The binder covered a patch of Listeria Gp15 in which β-strands present aromatic and aliphatic side chains, bordered by loops carrying both acidic and basic groups. An 87-residue minibinder lay across this surface, making contact mainly through its first two helices and its N-terminus. All structures were computed, so every effect on binding described here is a prediction rather than a measurement.

Target sequence: MAADEFMYDANEVQTVRDGVTLFGFGDGDMVKGSRDSNRAEAKVDAQGFGTMSKNNNSLGTVTVTISASSPCYPQLVKDAKAGKIAPLWVHHKKEFFGGTKAFIEKDPDVSYGKESGQRDFVFKILDYDHDFNS

Starting binder: SRRMVEDIFDAHFRRLRRAIREGLGEIPEFEPYNIPSFLEIVAEAFPRERVVERVKAVKARFARRPSPEEALRILEELREFLRRELQ

Backbone model:
């Protein structure tokens, strides 16, 4: 078994915004996602009985870090200005996260320096999901 | 879960149906580029031999730049194939 069978390759991570595959990511984290709240809360009463209450809030956050030089950058700025709600999915092998109702909550900070900068688009996902293709 | 793949199909269907309603004779500029990328996602998500071979065949059909109507039909056929194969 070759060691390269276990290598992580960032080029295999695909981010799809409304059917459009994004490219031209920055040098750091390309994309990260999380559910905004816990799935459930646990309580133990004074007699030691435990209960679970389910939290149905499916709000999530996906941060997409794209290069200022990316051809995709202007369209994301346009989407943010329009308040566009559309799918955002992140996929690697069989794993995926994202949702069908995603909008840009926070525009990127804009800076210019010695090298082309990074632009972080913070998406809110109303129906956040994290699962595996099967 | 097939949720992501099904939703991306739906995104492409929406774009193609809009092109058909607007009378466009060609797939919108981004669709010839992004549909092949989506087909790779399908093959990576479901790396069975029959799926990989079907994806190759579908990619070849898109290389011929089908009309929006034909593109929609091809993708609907692929989606139905996946639903049967992966049940």
């Amino acid at each position: 078994m070759a060691a390269d069978e276990f290598m992580y390759d960032a080029n295999e991570v695909q981010t799809v915004r409304d059917g459009v595959t994004l490219f031209g990511f920055g040098d750091g984290d390309m994309v990260k996602g999380s559910r905004d709240s816990n799935r459930a809360e646990a309580k133990v009463d004074a007699q030691g009985f435990g209960t679970m209450s389910k939290n149905n809030n499916s709000l999530g956050t996906v941060t997409v870090t794209i290069s200022a030089s990316s051809p995709c950058y202007p369209q994301l700025v346009k989407d943010a200005k329009a308040g566009k709600i559309a799918p955002l999915w992140v996929h690697h092998k069989k794993e995926f996260f994202g949702g069908t109702k995603a909008f840009i909550e926070k525009d990127p900070d804009v800076s210019y320096g010695k090298e082309s900068g990074q632009r972080d688009f913070v998406f809110k996902i109303l129906d956040y999901d994290h699962d595996f293709n099967s | 879960s097939r949720r992501m793949v099904e939703d991306i199909f739906d995104a492409h269907f929406r774009r193609l149906r809009r092109a058909i309603r607007e009378g466009l004779g060609e797939i919108p500029e981004f669709e010839p580029y992004n549909i092949p990328s989506f087909l790779e996602i399908v093959a990576e998500a479901f790396p069975r031999e029959r799926v990989v071979e079907r994806v190759k065949a579908v990619k070849a059909r898109f290389a011929r730049r089908p009309s929006p109507e034909e593109a929609l039909r091809i993708l609907e056929e692929l989606r139905e194939f996946l639903r049967r194969e992966l049940q």

Each variant carried a few changes to the binder and was compared with the parent, the best design up to that point.

The first variant combined R15K and N34Y. Arg15, on helix 1, had formed a salt bridge and a backbone hydrogen bond with the target's Asp18, while Asn34, on helix 2, rested against the target's Val20. The pair was expected to reduce affinity sharply, and no reliable binding mode emerged. Lysine keeps the charge but offers fewer hydrogen-bond donors, and tyrosine may have been too bulky.

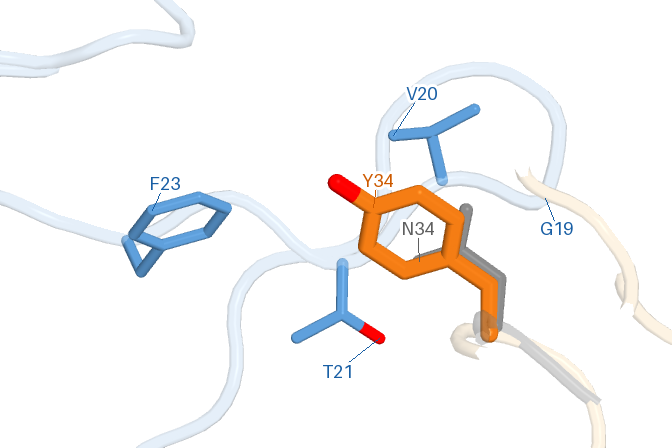
N34Y placed on the parent's pose near target Val20 and Thr21, with the old side chain gray, the new one orange and target residues blue. These views use one predicted model apiece and draw its polar contacts as dashes; the discussion ignores those that don't recur across predictions.

R3E, M4L and E44Y came next. On helix 1, Arg3 had paired with the target's Asp127 and Asp129, and Met4 lay against its Trp89, His91 and Phe96; Glu44, on helix 2, only grazed the target. Affinity was expected to fall steeply. The complex could not be modeled with confidence, and placing a carboxylate beside two aspartates was a plausible cause.

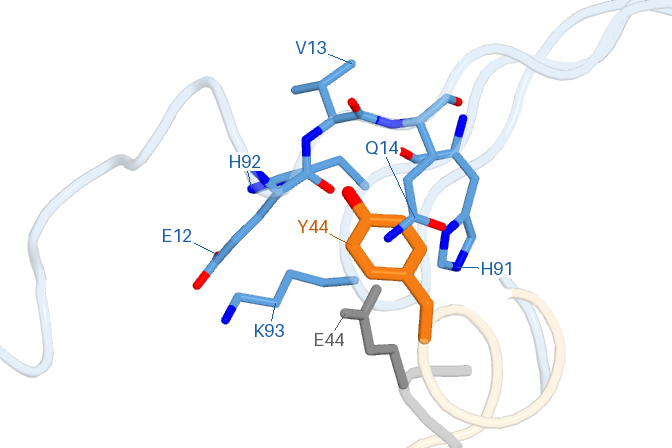
E44Y placed on the parent's pose near target Glu12, Gln14 and His91.

M4K and I41P altered the methionine and a helix 2 isoleucine that touched the target's Gln14 and His91. This variant was expected to reduce affinity greatly and had no dependable placement. Lysine would bring a charge into the aromatic cluster, while proline, lacking a backbone NH, could distort the helix.

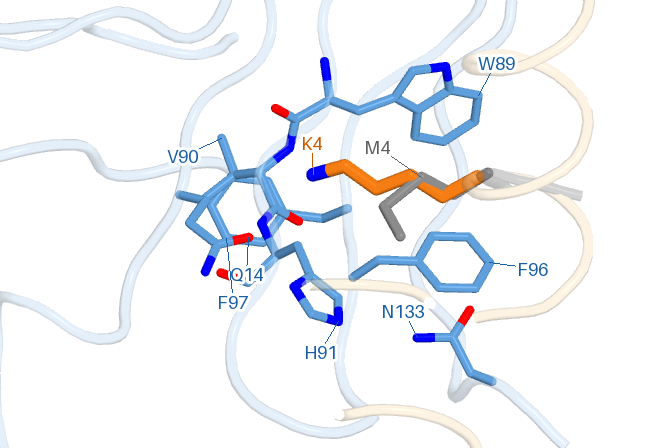
M4K placed on the parent's pose beside target Trp89, His91 and Phe96.

With M4P, the same methionine was changed alongside F46I, at a loop residue that had leaned on the target's Asn133 and Ser134. A large loss of affinity was expected, and the binder's position became uncertain. Proline probably could not reach across the three rings as methionine had, though the loss of phenylalanine may also have mattered.

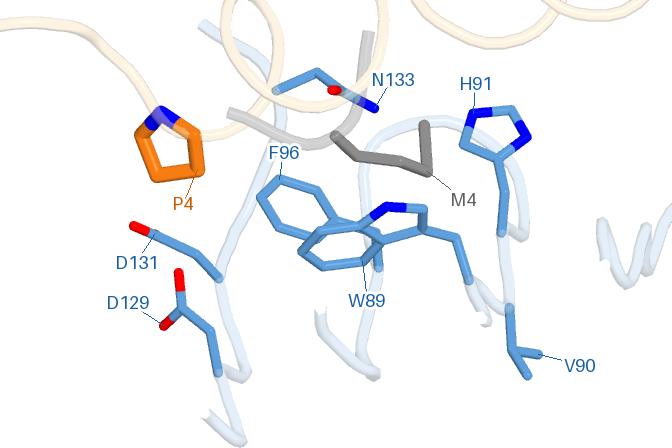
M4P placed on the parent's pose beside target Trp89, His91 and Phe96.

Another variant joined A11S, F30V and E31M. Ala11, on helix 1, had brushed the target's Asp18 and Gly19; Phe30, in a loop, and Glu31, on helix 2, had no lasting contact. Together the changes were expected to enhance affinity, and this variant became the parent. Ser11 lay against Asp18 and hydrogen-bonded to it, whereas Val30 and Met31 made no stable contact, and the binder's Tyr33 left the target's Phe23. A small hydroxyl suits a nearby carboxylate, making serine a likely contributor, although it was not tested alone.

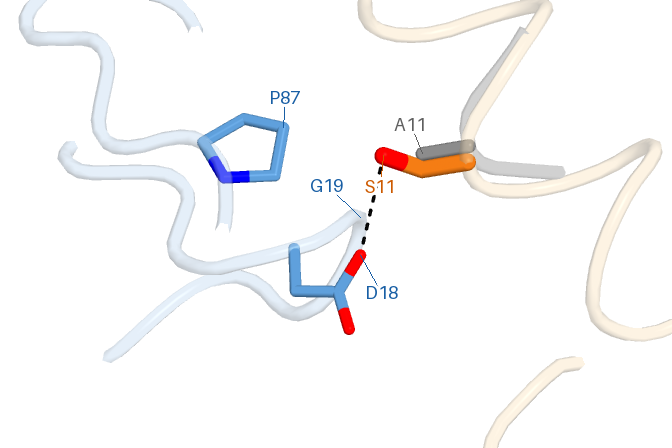
A11S beside target Asp18 and Gly19.

N34S, I41M and E44H all fell on helix 2. In this parent, Asn34 touched the target's Val20 and hydrogen-bonded to its Thr21 backbone, Ile41 met its Gln14 and His91, and Glu44 also lay against His91. Affinity was expected to stay about the same, so the parent was retained. Ser34 kept the hydrogen bond, Met41 kept isoleucine's partners, and His44 made only glancing contact. The binder's Val30 and Ser37 gained contacts while Ser11 lost its hydrogen bond, so gains and losses may have balanced.

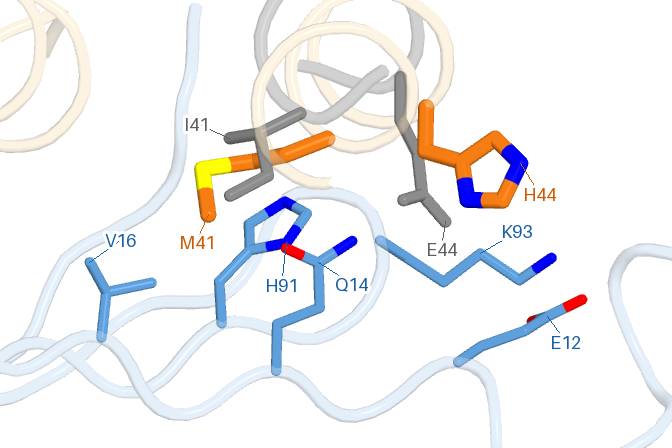
I41M and E44H near target Gln14 and His91.

V5P, R15L and N34V replaced a helix 1 valine that skimmed the target's Asn133, the arginine at its Asp18, and the asparagine at its Thr21. The combination was expected to reduce affinity severely, and modeling settled on no convincing complex. Leucine cannot form a salt bridge, and proline and valine both tend to weaken helices, leaving several possible causes.

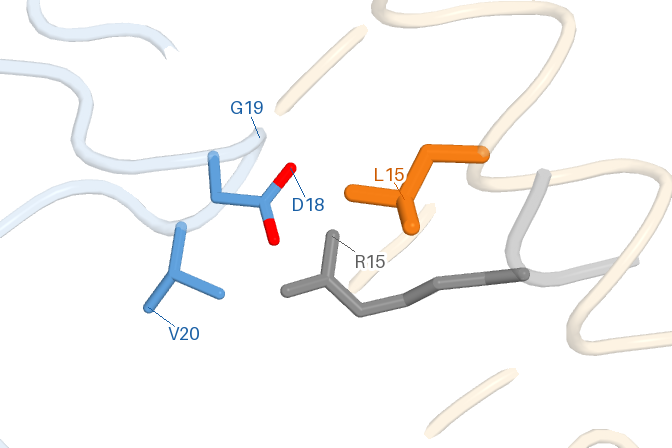
R15L placed on the parent's pose near target Asp18.

M4L, N34Q and P47S changed the binder's contacts with the aromatic cluster, with the target's Val20 and Thr21 and, through the loop residue Pro47, with the target's Lys94. Here the expected drop in affinity was large, with no trustworthy binding mode. Though conservative, the first two changes alter reach: leucine is shorter and branched, and glutamine carries its amide farther out.

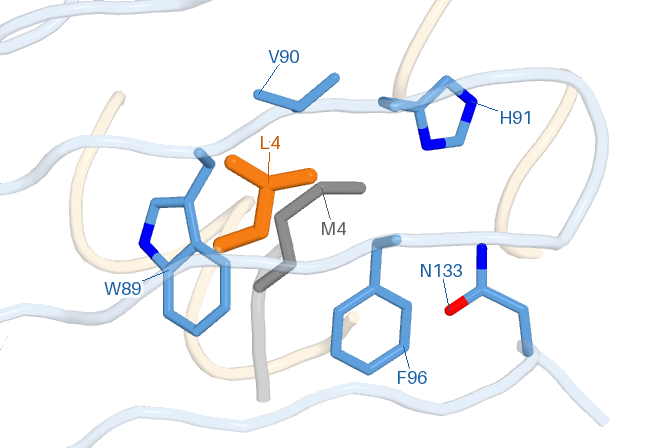
M4L beside target Trp89, His91 and Phe96.

Y33M and A45D both lay on helix 2, where Tyr33 scarcely reached the target's Thr21 and Ala45 rested on its Asn133. The pair was expected to enhance affinity and was carried forward as the new parent. Met33 had no persistent contact, but Asp45 hydrogen-bonded to the target's His91 and Asn133 and lay against its Lys94. The binder's Arg2 and Val30 also gained contacts, while Ile8, Ser37 and Pro47 each lost one. A short carboxylate among hydrogen-bond donors and near a lysine offered the likeliest explanation, although Y33M may have contributed.

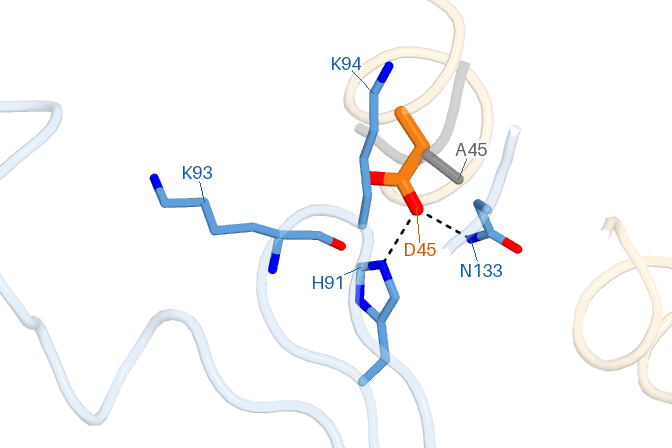
A45D among target His91, Lys94 and Asn133.

M4I, V5Q and I41T revisited the methionine on the aromatic cluster, the valine near the target's Asn133, and the isoleucine on its Gln14 and His91. These changes were expected to reduce affinity substantially. Ile4 still touched all three rings, but Gln5 made no sustained contact and Thr41 hardly reached its partners. The binder's Ser1 also lost backbone pairing with the target's Phe132 and Ser134. Thinner packing and a loosened N-terminus could account for the result.

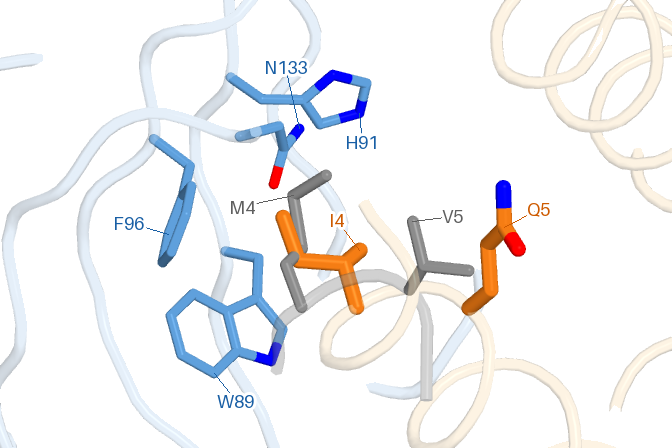
M4I and V5Q near target Trp89, His91, Phe96 and Asn133.

N34D and D45W replaced two hydrogen-bonding residues, one at the target's Thr21 and the other at its His91 and Asn133. Affinity was expected to decline greatly. Asp34 still touched Val20, and Trp45 lay against the target's His91, Phe96 and Asn133, but the hydrogen bonds at both positions disappeared, as did Ser1's backbone pairing. New contacts from the binder's His12 and Met31, and tryptophan's larger surface, apparently did not compensate.

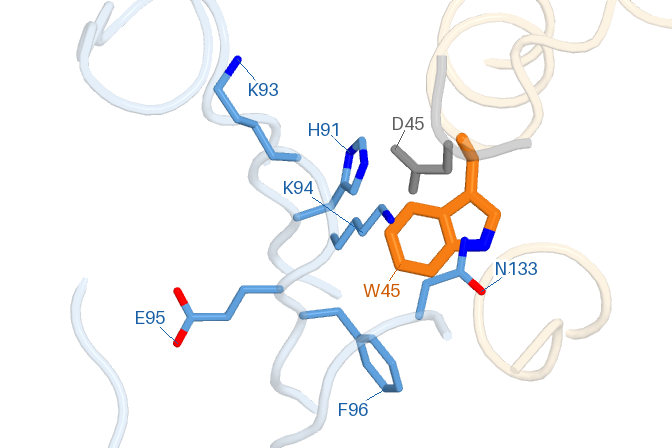
D45W near target His91, Phe96 and Asn133.

On helix 1, H12Q and R14K changed a histidine resting on the target's Gly19 and an arginine paired with its Asp18. The variant was expected to reduce affinity, though not drastically. Gln12 hydrogen-bonded to the Gly19 backbone and Lys14 preserved the salt bridge, so the new residues' own contacts did not explain the decline. The binder's Ser11, however, lost its hold on Asp18, suggesting a shift in the local fit.

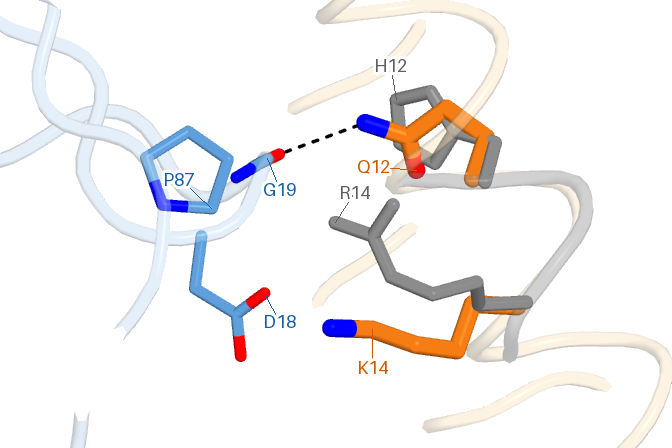
R14K and H12Q near target Asp18 and Gly19.

M4W and S11R enlarged both the residue on the aromatic cluster and the serine bonded to the target's Asp18. A steep reduction in affinity was expected, and no credible complex was obtained. Either side chain might have crowded helix 1 away from the surface, despite the apparent match of ring to rings and charge to charge.

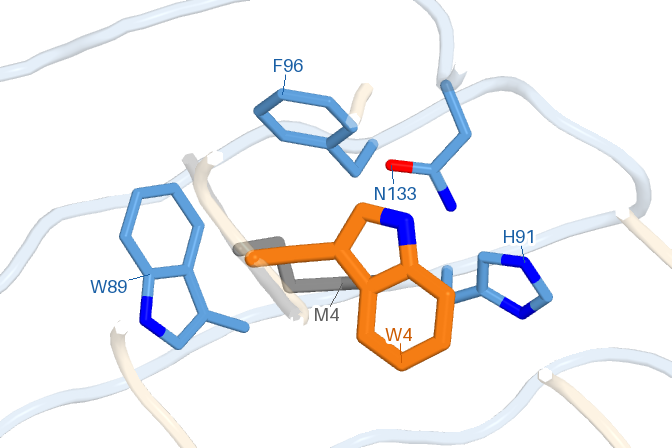
M4W placed on the parent's pose beside target Trp89, His91 and Phe96.

R3Y and R15I exchanged the arginines that paired with the target's Asp127 and Asp129 at one end of helix 1 and its Asp18 farther along. This was expected to reduce affinity by a wide margin. Tyr3 lay against the target's Trp89 and Thr100, Ile15 only grazed Asp18, and the binder's N-terminus lost some of its hydrogen bonds. Neutral packing seemed a poor substitute for salt bridges at these acidic loops.

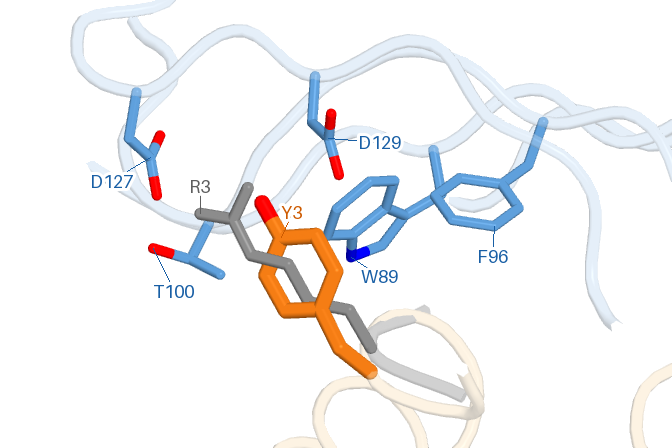
R3Y near target Trp89, Thr100, Asp127 and Asp129.

S1E and M4N changed the terminal serine, which touched the target's Asp131 and paired with the backbone of its Phe132 and Ser134, along with the methionine on the aromatic cluster. The expected loss of affinity was severe, and the binder found no well-defined position. Glutamate may have been repelled by Asp131, while asparagine is short and polar for an aromatic site.

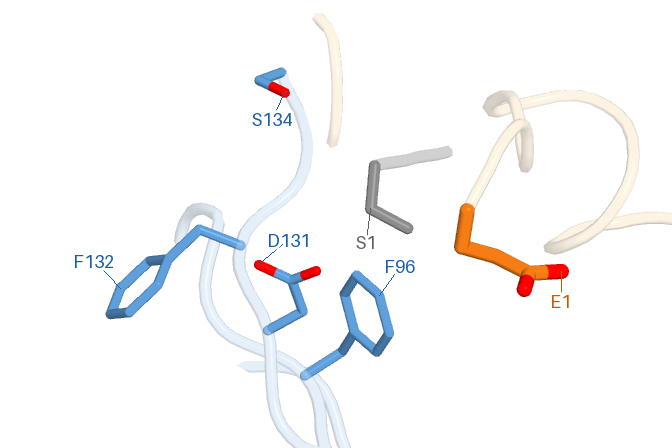
S1E placed on the parent's pose near target Asp131, Phe132 and Ser134.

D7L and D45Y replaced two aspartates. Asp7, on helix 1, had hydrogen-bonded to the target's Trp89 and touched its Pro87 and Thr100; Asp45 had bonded to its His91 and Asn133. The variant was expected to reduce affinity greatly, and its placement was unreliable. Leucine cannot accept a hydrogen bond from an indole NH, and tyrosine was perhaps too large for position 45.

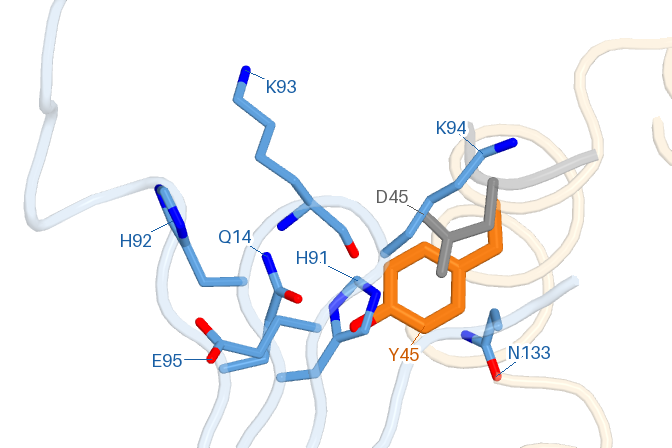
D45Y placed on the parent's pose near target His91, Lys94 and Asn133.

S11R, R14V and D45E altered two partners of the target's Asp18 and the aspartate between its His91 and Asn133. Affinity was expected to fall sharply, with no well-supported complex. Valine removed a salt bridge, arginine may have crowded position 11, and glutamate's extra methylene may have misplaced the carboxylate.

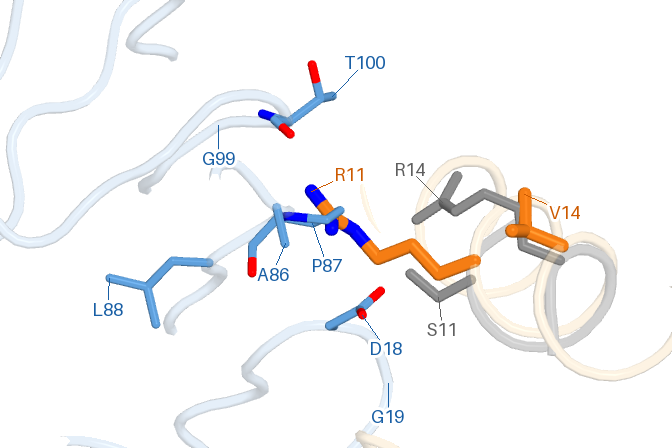
S11R and R14V placed on the parent's pose near target Asp18, Gly19 and Pro87.

The best design overall carried A11S, F30V, E31M, Y33M and A45D. Its interface was modeled with confidence, and these changes together were expected to enhance affinity greatly over the starting binder.

Final binder: SRRMVEDIFDSHFRRLRRAIREGLGEIPEVMPMNIPSFLEIVAEDFPRERVVERVKAVKARFARRPSPEEALRILEELREFLRRELQ

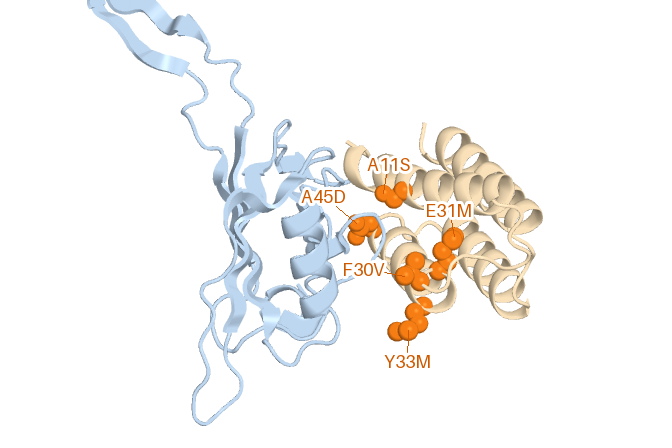
The final complex, with the target pale blue, the binder pale orange and the side chains that differ from the start as orange spheres.

The predictions favored a hydrophobic center surrounded by closely fitted polar groups, though no change was tested alone. At the center, binder position 4 favored methionine against the target's Trp89, His91 and Phe96, as every variant replacing it fared much worse. Position 41 suited isoleucine or methionine, and Asp7 supplied a hydrogen bond to Trp89.

At the edges, the models favored arginines at binder positions 3, 14 and 15 facing the target's aspartates, serine at 11 beside its Asp18, asparagine or serine at 34, and aspartate at 45 between its His91 and Asn133. They also favored keeping the binder's Ser1 paired with the target's C-terminal backbone. They argued against acids at positions 1 and 3, prolines in the contact helices, bulky residues at 11, 34 and 45, and trading salt bridges or hydrogen bonds for hydrophobic surface.